Substitutions in a nanobody directed at a DUF2314 domain

The site posed a problem of mixed chemistry. Its strands offered the aromatic rings of Y34 and W50 along with the charges of D32, K36 and R48, and its loops added a polar run of H66, N67 and Q68. A binder had to cover the rings without stranding polar groups away from water or a partner.

The target was a DUF2314 domain-containing protein from Bacillales, possibly just one domain of it: MYKLMNAVVQNKLHPNTFEIPTKSDIAKIKIDTYVKLCFEEVGKQSERMWVLVTFADGENFNGVLHNQPVGLRSVKHGDVVKFKHYNILSAPY

The starting binder was a nanobody of 115 residues: QVQLQESGGGLVQAGGSLRLSCAASGSISSLRFMTWYRQAPGKQREWVATMFPSSETSYASSVEGRFTLSRDNAKNTVYLQMNSLKPEDTAVYYCNLYRRGKQYWGQGTQVTVSS

All structures and binding effects below were computed, not measured. Numbering runs sequentially along each chain, with no antibody scheme. Every substitution was in the binder and was made on the template, the best design at that point.

The first candidate was L31K+Q103H, in CDR1 and CDR3. The starting design had no reliable pose, so neither old residue had assignable contacts. The predicted outcome was a large gain of affinity, and this became the template. H103 hydrogen-bonded to the backbone of target D32 and rested against target Y34, while K31 only grazed target Y93. An imidazole can both hydrogen-bond and lie against a ring, which may have anchored CDR3, although the substitutions were not tested apart.

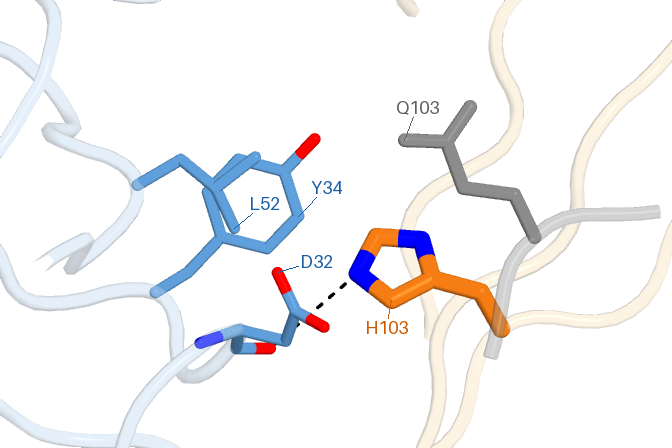
Q103H beside target D32, Y34 and L52, with the old side chain gray, the new one orange and target residues blue, as in all close-ups. Each close-up shows one of several predicted models, with close polar atoms joined by dashes; the text follows the consensus of the predictions, so the two can differ.

In S58N+Y98F, the CDR2 serine had hydrogen-bonded to the backbone of target Q68. The CDR3 tyrosine had lain against target T33 and Y34 and bonded to the Y34 backbone. For this variant, the modelled strength of binding shrank sharply. No credible pose remained, so there were no new contacts to show why two such conservative changes cost so much.

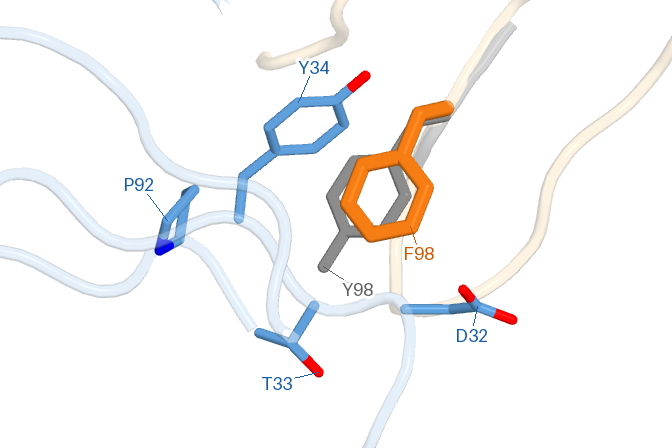
Y98F with target D32, T33, Y34 and P92.

T35S+Y98I changed the same tyrosine together with a CDR1 threonine that hydrogen-bonded to target H66. With this pair, affinity was expected to fall steeply. S35 kept its bond, but I98 now met target L52. Binder E56 gained bonds to target K36 and W50, while H103 lost its bond to target D32 and R100 left target Y93. The loosening of CDR3 may have outweighed the gains.

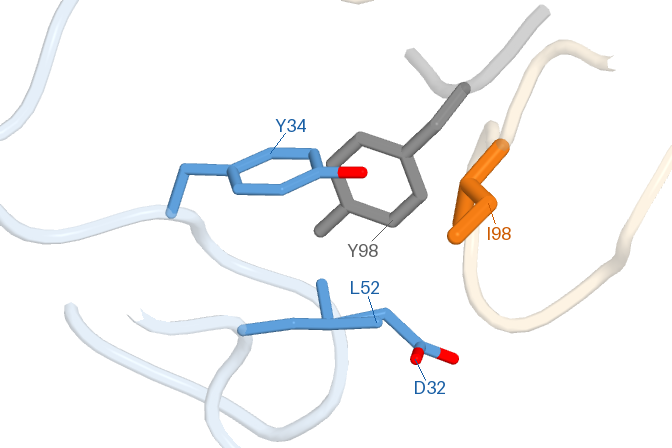
Y98I near target D32, Y34 and L52, with the old binder laid onto the new pose.

F33Y+F52Y added a hydroxyl to each of two rings. F33 in CDR1 had contacted target Y34, W50 and P92, and F52 in CDR2 had contacted target W50, H66 and N67. The variant was predicted to bind far less avidly than the template. It had no dependable pose. A buried hydroxyl needs both room and a partner, and at least one site may have failed to provide them.

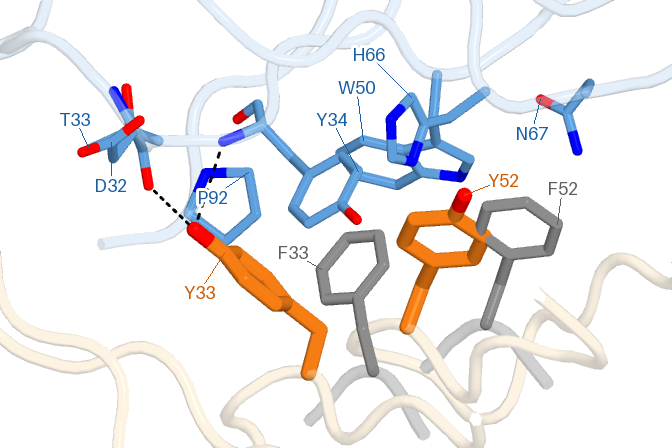
F33Y+F52Y among target D32, T33, Y34, W50, H66, N67 and P92.

R32F+P53L replaced residues in CDR1 and CDR2 that had no lasting contact with the target. The prediction was a gain of affinity, and the pair entered the template. Neither new side chain made steady contact either. However, binder E56 formed a salt bridge with target K36 and a hydrogen bond to target W50, and the Y59 backbone bonded to target Q68. The effect seemed indirect, perhaps because removing the proline let CDR2 settle differently.

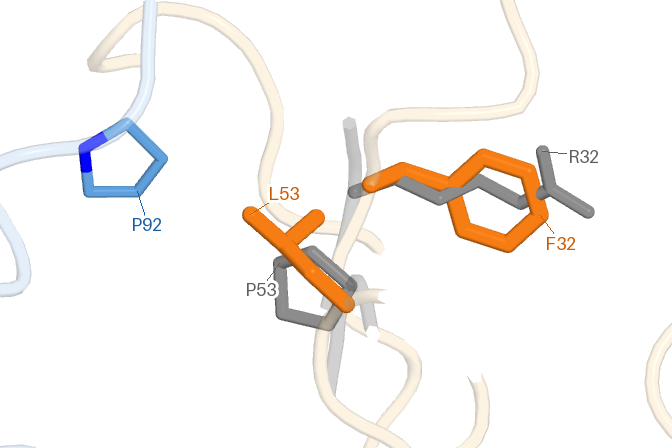
R32F+P53L with target P92.

L53W+Y98W enlarged the leucine, which had no steady partner, and the tyrosine that lay on target T33 and Y34. Computed binding strength shrank. W53 found no partner, whereas W98 covered target T33, Y34 and P92 and bonded to the D32 backbone, and binder K31 also reached P92. Meanwhile binder Y59, S61 and E64 all lost their hydrogen bonds to target Q68. Added bulk may have tilted the nanobody off that side of the site.

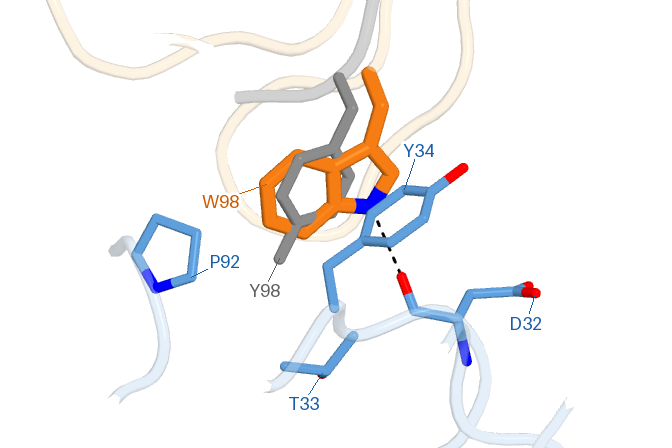
Y98W with target D32, T33, Y34 and P92.

S29G+Y98S trimmed a CDR1 serine with no stable contact and removed the ring at 98, which still touched target T33 and bonded to the Y34 backbone. With these substitutions, affinity was predicted to rise, and both were carried forward. G29 made no steady contact, S98 touched only target Y34, and H103 stopped resting on that ring. The contacts did not explain the gain, though they showed that this design could do without a tyrosine at 98.

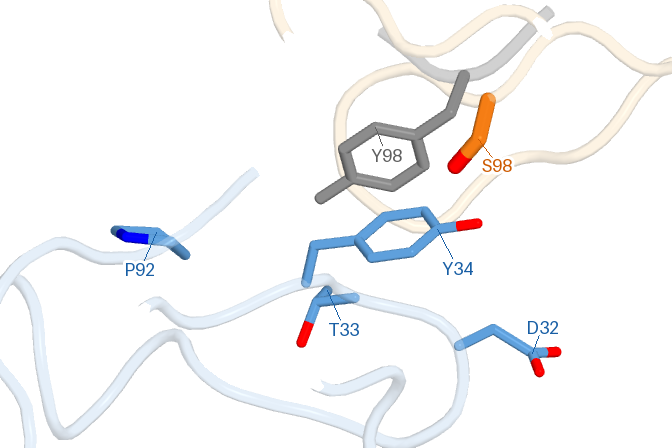
Y98S with target D32, T33, Y34 and P92.

S98F+R99L altered the serine lying against target Y34 and its CDR3 neighbor, which had no persistent contact. The variant was expected to bind about as well as the template, which was retained. F98 reached target T33 as well as Y34, H103 returned to Y34, and E56 added a hydrogen bond to target N67. L99 stayed clear of the target. The extra contacts apparently brought no net benefit.

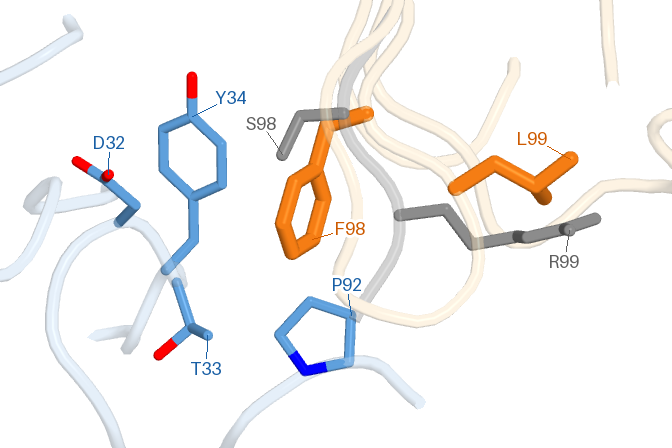
S98F+R99L with target D32, T33, Y34 and P92.

In S58N+S98F, S58 had touched target N67 and bonded to the Q68 backbone, and S98 had touched target Y34. The predicted outcome was essentially no change in affinity, so the template stayed. N58 kept the bond and added packing against target Q68, and F98 and H103 both met target Y34, but E56 lost its links to target K36 and W50. Gains and losses may have cancelled. N58 and F98 together had abolished the pose on an earlier template, so their effect evidently depended on the surrounding sequence.

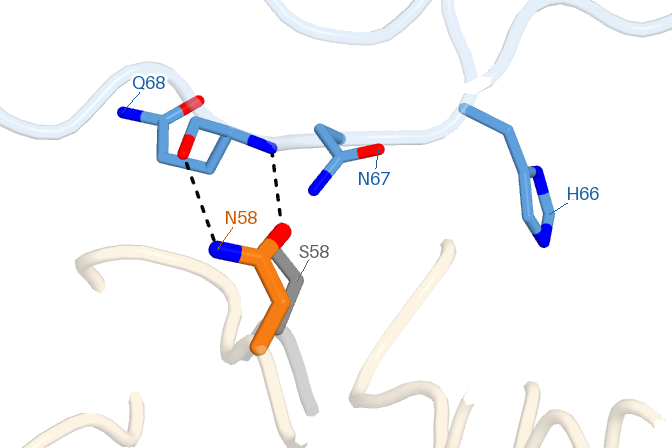
S58N beside target H66, N67 and Q68.

S58A+H103S changed two side chains that hydrogen-bonded to the target backbone, at Q68 and D32 respectively. Modelled binding weakened greatly. A58 only brushed target H66 and N67, and S103 scarcely reached D32. The pose shifted, with binder T35 bonding to target Y34 instead of H66 and binder W47 moving from Q68 to H66. Losing an anchor on each side of the site was a plausible cause, though their shares were unresolved.

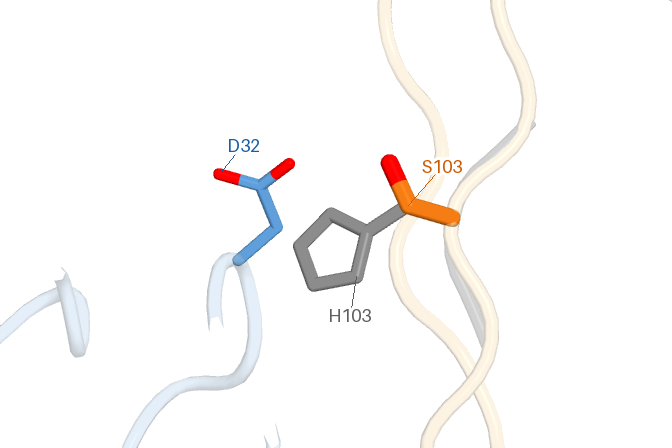
H103S near target D32, with the old binder laid onto the new pose.

In Y59H+G101R, the CDR2 tyrosine had bonded to target Q68 through its backbone, and the CDR3 glycine had skimmed target K30, I31, D32, T33 and Y93. Affinity was computed to fall a long way. H59 made only glancing contact with Q68, while R101 pressed against target K30 and D32. Arginine may have been too large for a spot so close to the target, and the lost Q68 bond could also have contributed.

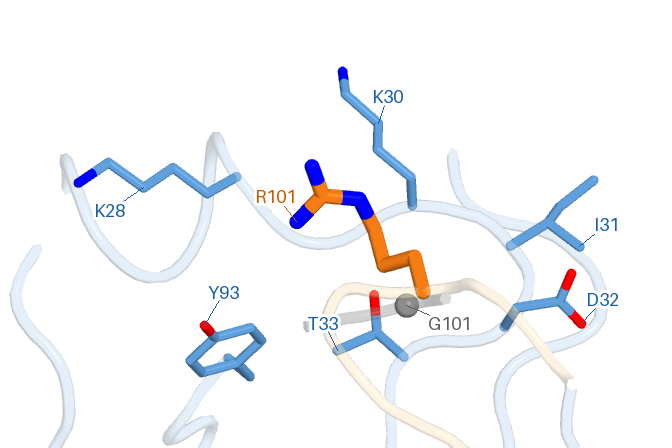
G101R with target K28, K30, I31, D32, T33 and Y93.

T50S+Y59F took a methyl from the CDR2 threonine that touched and hydrogen-bonded to target H66, and a hydroxyl from Y59, whose backbone held target Q68. The variant was predicted to bind about as avidly as the template and did not replace it. S50 lost the packing, but both hydrogen bonds survived, probably because neither deleted group took part in them.

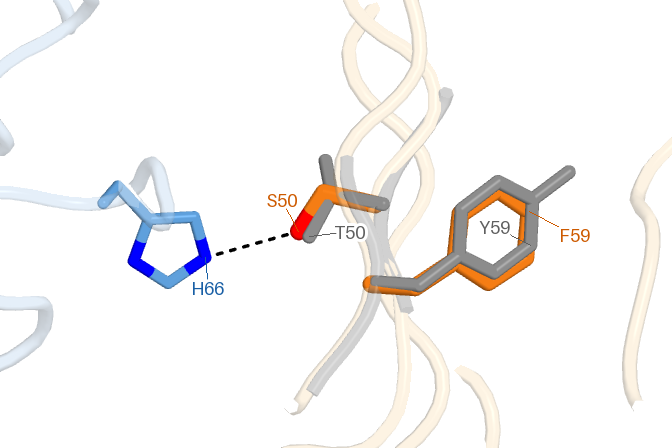
T50S+Y59F with target H66.

S58N+R100E combined the serine next to target N67 and Q68 with a CDR3 arginine that lightly touched target K30, T33 and Y93. The prediction was a loss of affinity. N58 again kept the Q68 backbone bond, and E100 retained only a faint contact with target Y93. Since N58 had been tolerated once on this template, the charge reversal was the likelier cause, though it was not isolated.

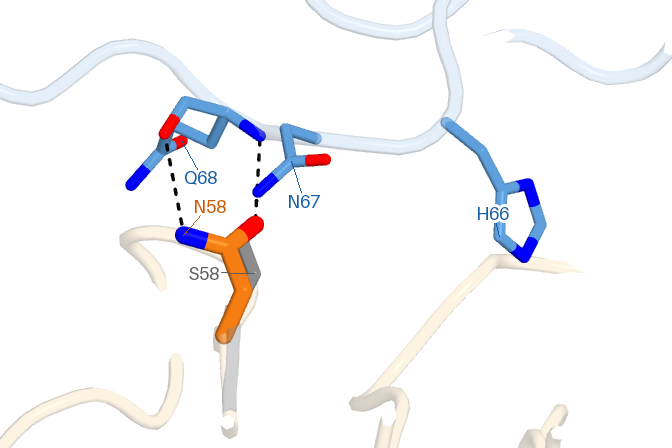
S58N with target H66, N67 and Q68.

T35K+Y59V replaced the binder's hydrogen-bonding partners for target H66 and Q68, respectively. Predicted binding strength dropped drastically. No trustworthy pose emerged. A long, charged lysine probably fitted poorly where a short hydroxyl had met the histidine, and valine may also have disturbed the backbone at 59.

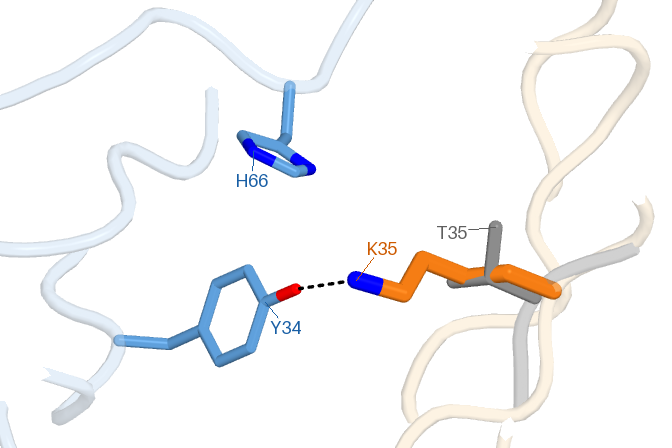
T35K beside target Y34 and H66.

F52N+H103W changed the phenylalanine against target W50, H66 and N67 and the histidine that touched and bonded to target D32. With this pair, affinity was expected to fall severely. The model gave no convincing pose. Asparagine offers little surface to a tryptophan ring, and an indole may not have fitted the histidine's place, so either could have been responsible.

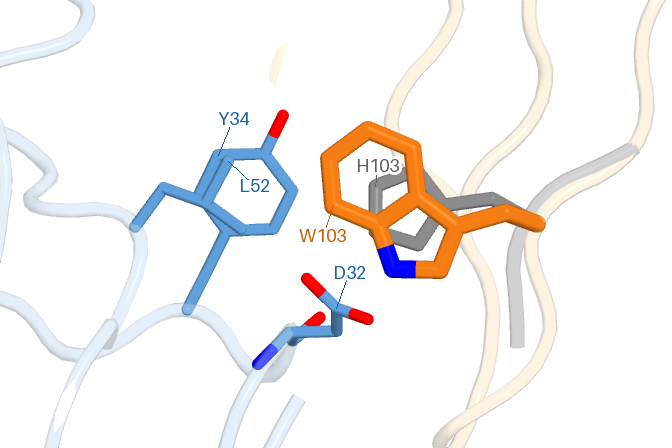
H103W near target D32, Y34 and L52, with the variant laid onto the earlier design's pose.

K31G+F33S shortened a lysine that grazed target Y93 and a phenylalanine seated among target Y34, W50 and Y93. The variant was predicted to bind much less avidly than the template. G31 made no steady contact, and S33 kept only Y34. Binder F52 picked up target Y34, but T35 lost its bond to target H66 and L53 came away from target W50. Emptying the space between the target's rings seemed the likeliest cause.

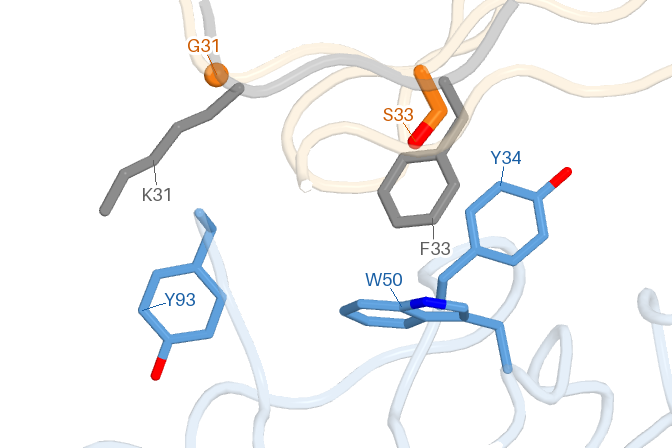
K31G+F33S with target Y34, W50 and Y93.

L53V+E56P altered two CDR2 residues. In this template L53 lay against target W50 and Y93, and E56 bonded to target K36 and W50. The computed outcome was a loss of affinity. V53 hardly reached target P92 and P56 had no steady partner, although binder S55 took up a hydrogen bond to target W50. That bond probably could not replace both the salt bridge and the leucine's packing.

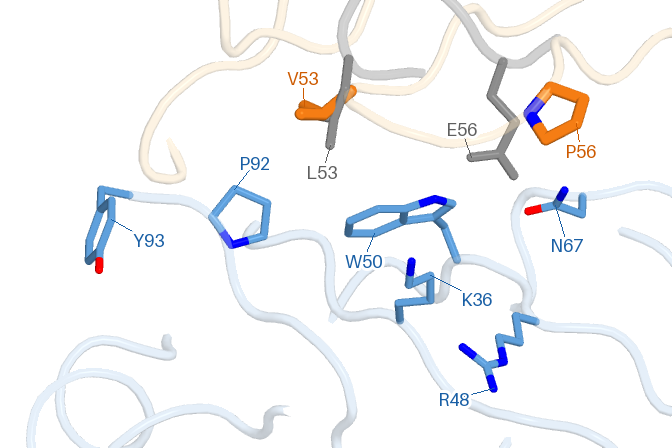
L53V+E56P among target K36, R48, W50, N67, P92 and Y93.

The best design overall carried S29G+L31K+R32F+P53L+Y98S+Q103H. It had a confidently modelled interface and was predicted to bind far better than the starting nanobody.

Its sequence was: QVQLQESGGGLVQAGGSLRLSCAASGSIGSKFFMTWYRQAPGKQREWVATMFLSSETSYASSVEGRFTLSRDNAKNTVYLQMNSLKPEDTAVYYCNLSRRGKHYWGQGTQVTVSS

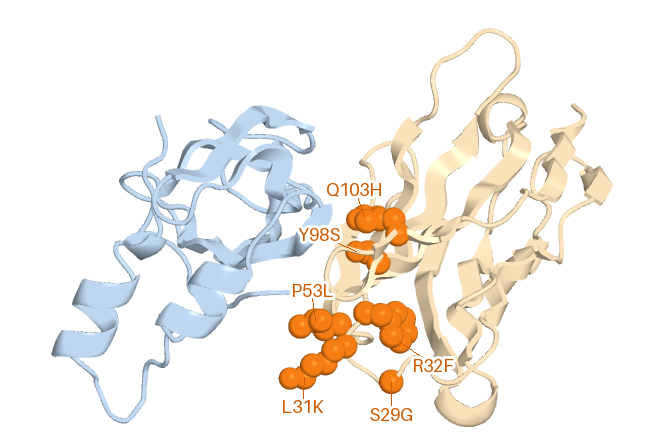
The final complex, with the target pale blue, the binder pale orange and side chains that differ from the start shown as orange spheres.

Because substitutions came in pairs, the preferences at single positions remained inferences. The predictions favored a hydrophobic group of binder F33, F52 and L53 around target W50, with F33 also covering target Y34 and Y93 and an acidic E56 meeting target K36. For target H66, they favored short hydroxyl side chains at binder 35 and 50. Target Q68 was held by a small hydrogen-bonding residue at 58, the backbones of an aromatic residue at 59 and of S61, and framework W47 and E64. In CDR3, they favored histidine at 103 against the backbone of target D32, glycine at 101 and arginine at 100, while serine sufficed at 98.

The changes to avoid, on these predictions, were hydroxylating or shrinking the rings at 33 and 52, placing long charged side chains at 35 or 101, pairing tryptophans at 53 and 98, and giving up the hydrogen bonds to target D32, H66 and Q68.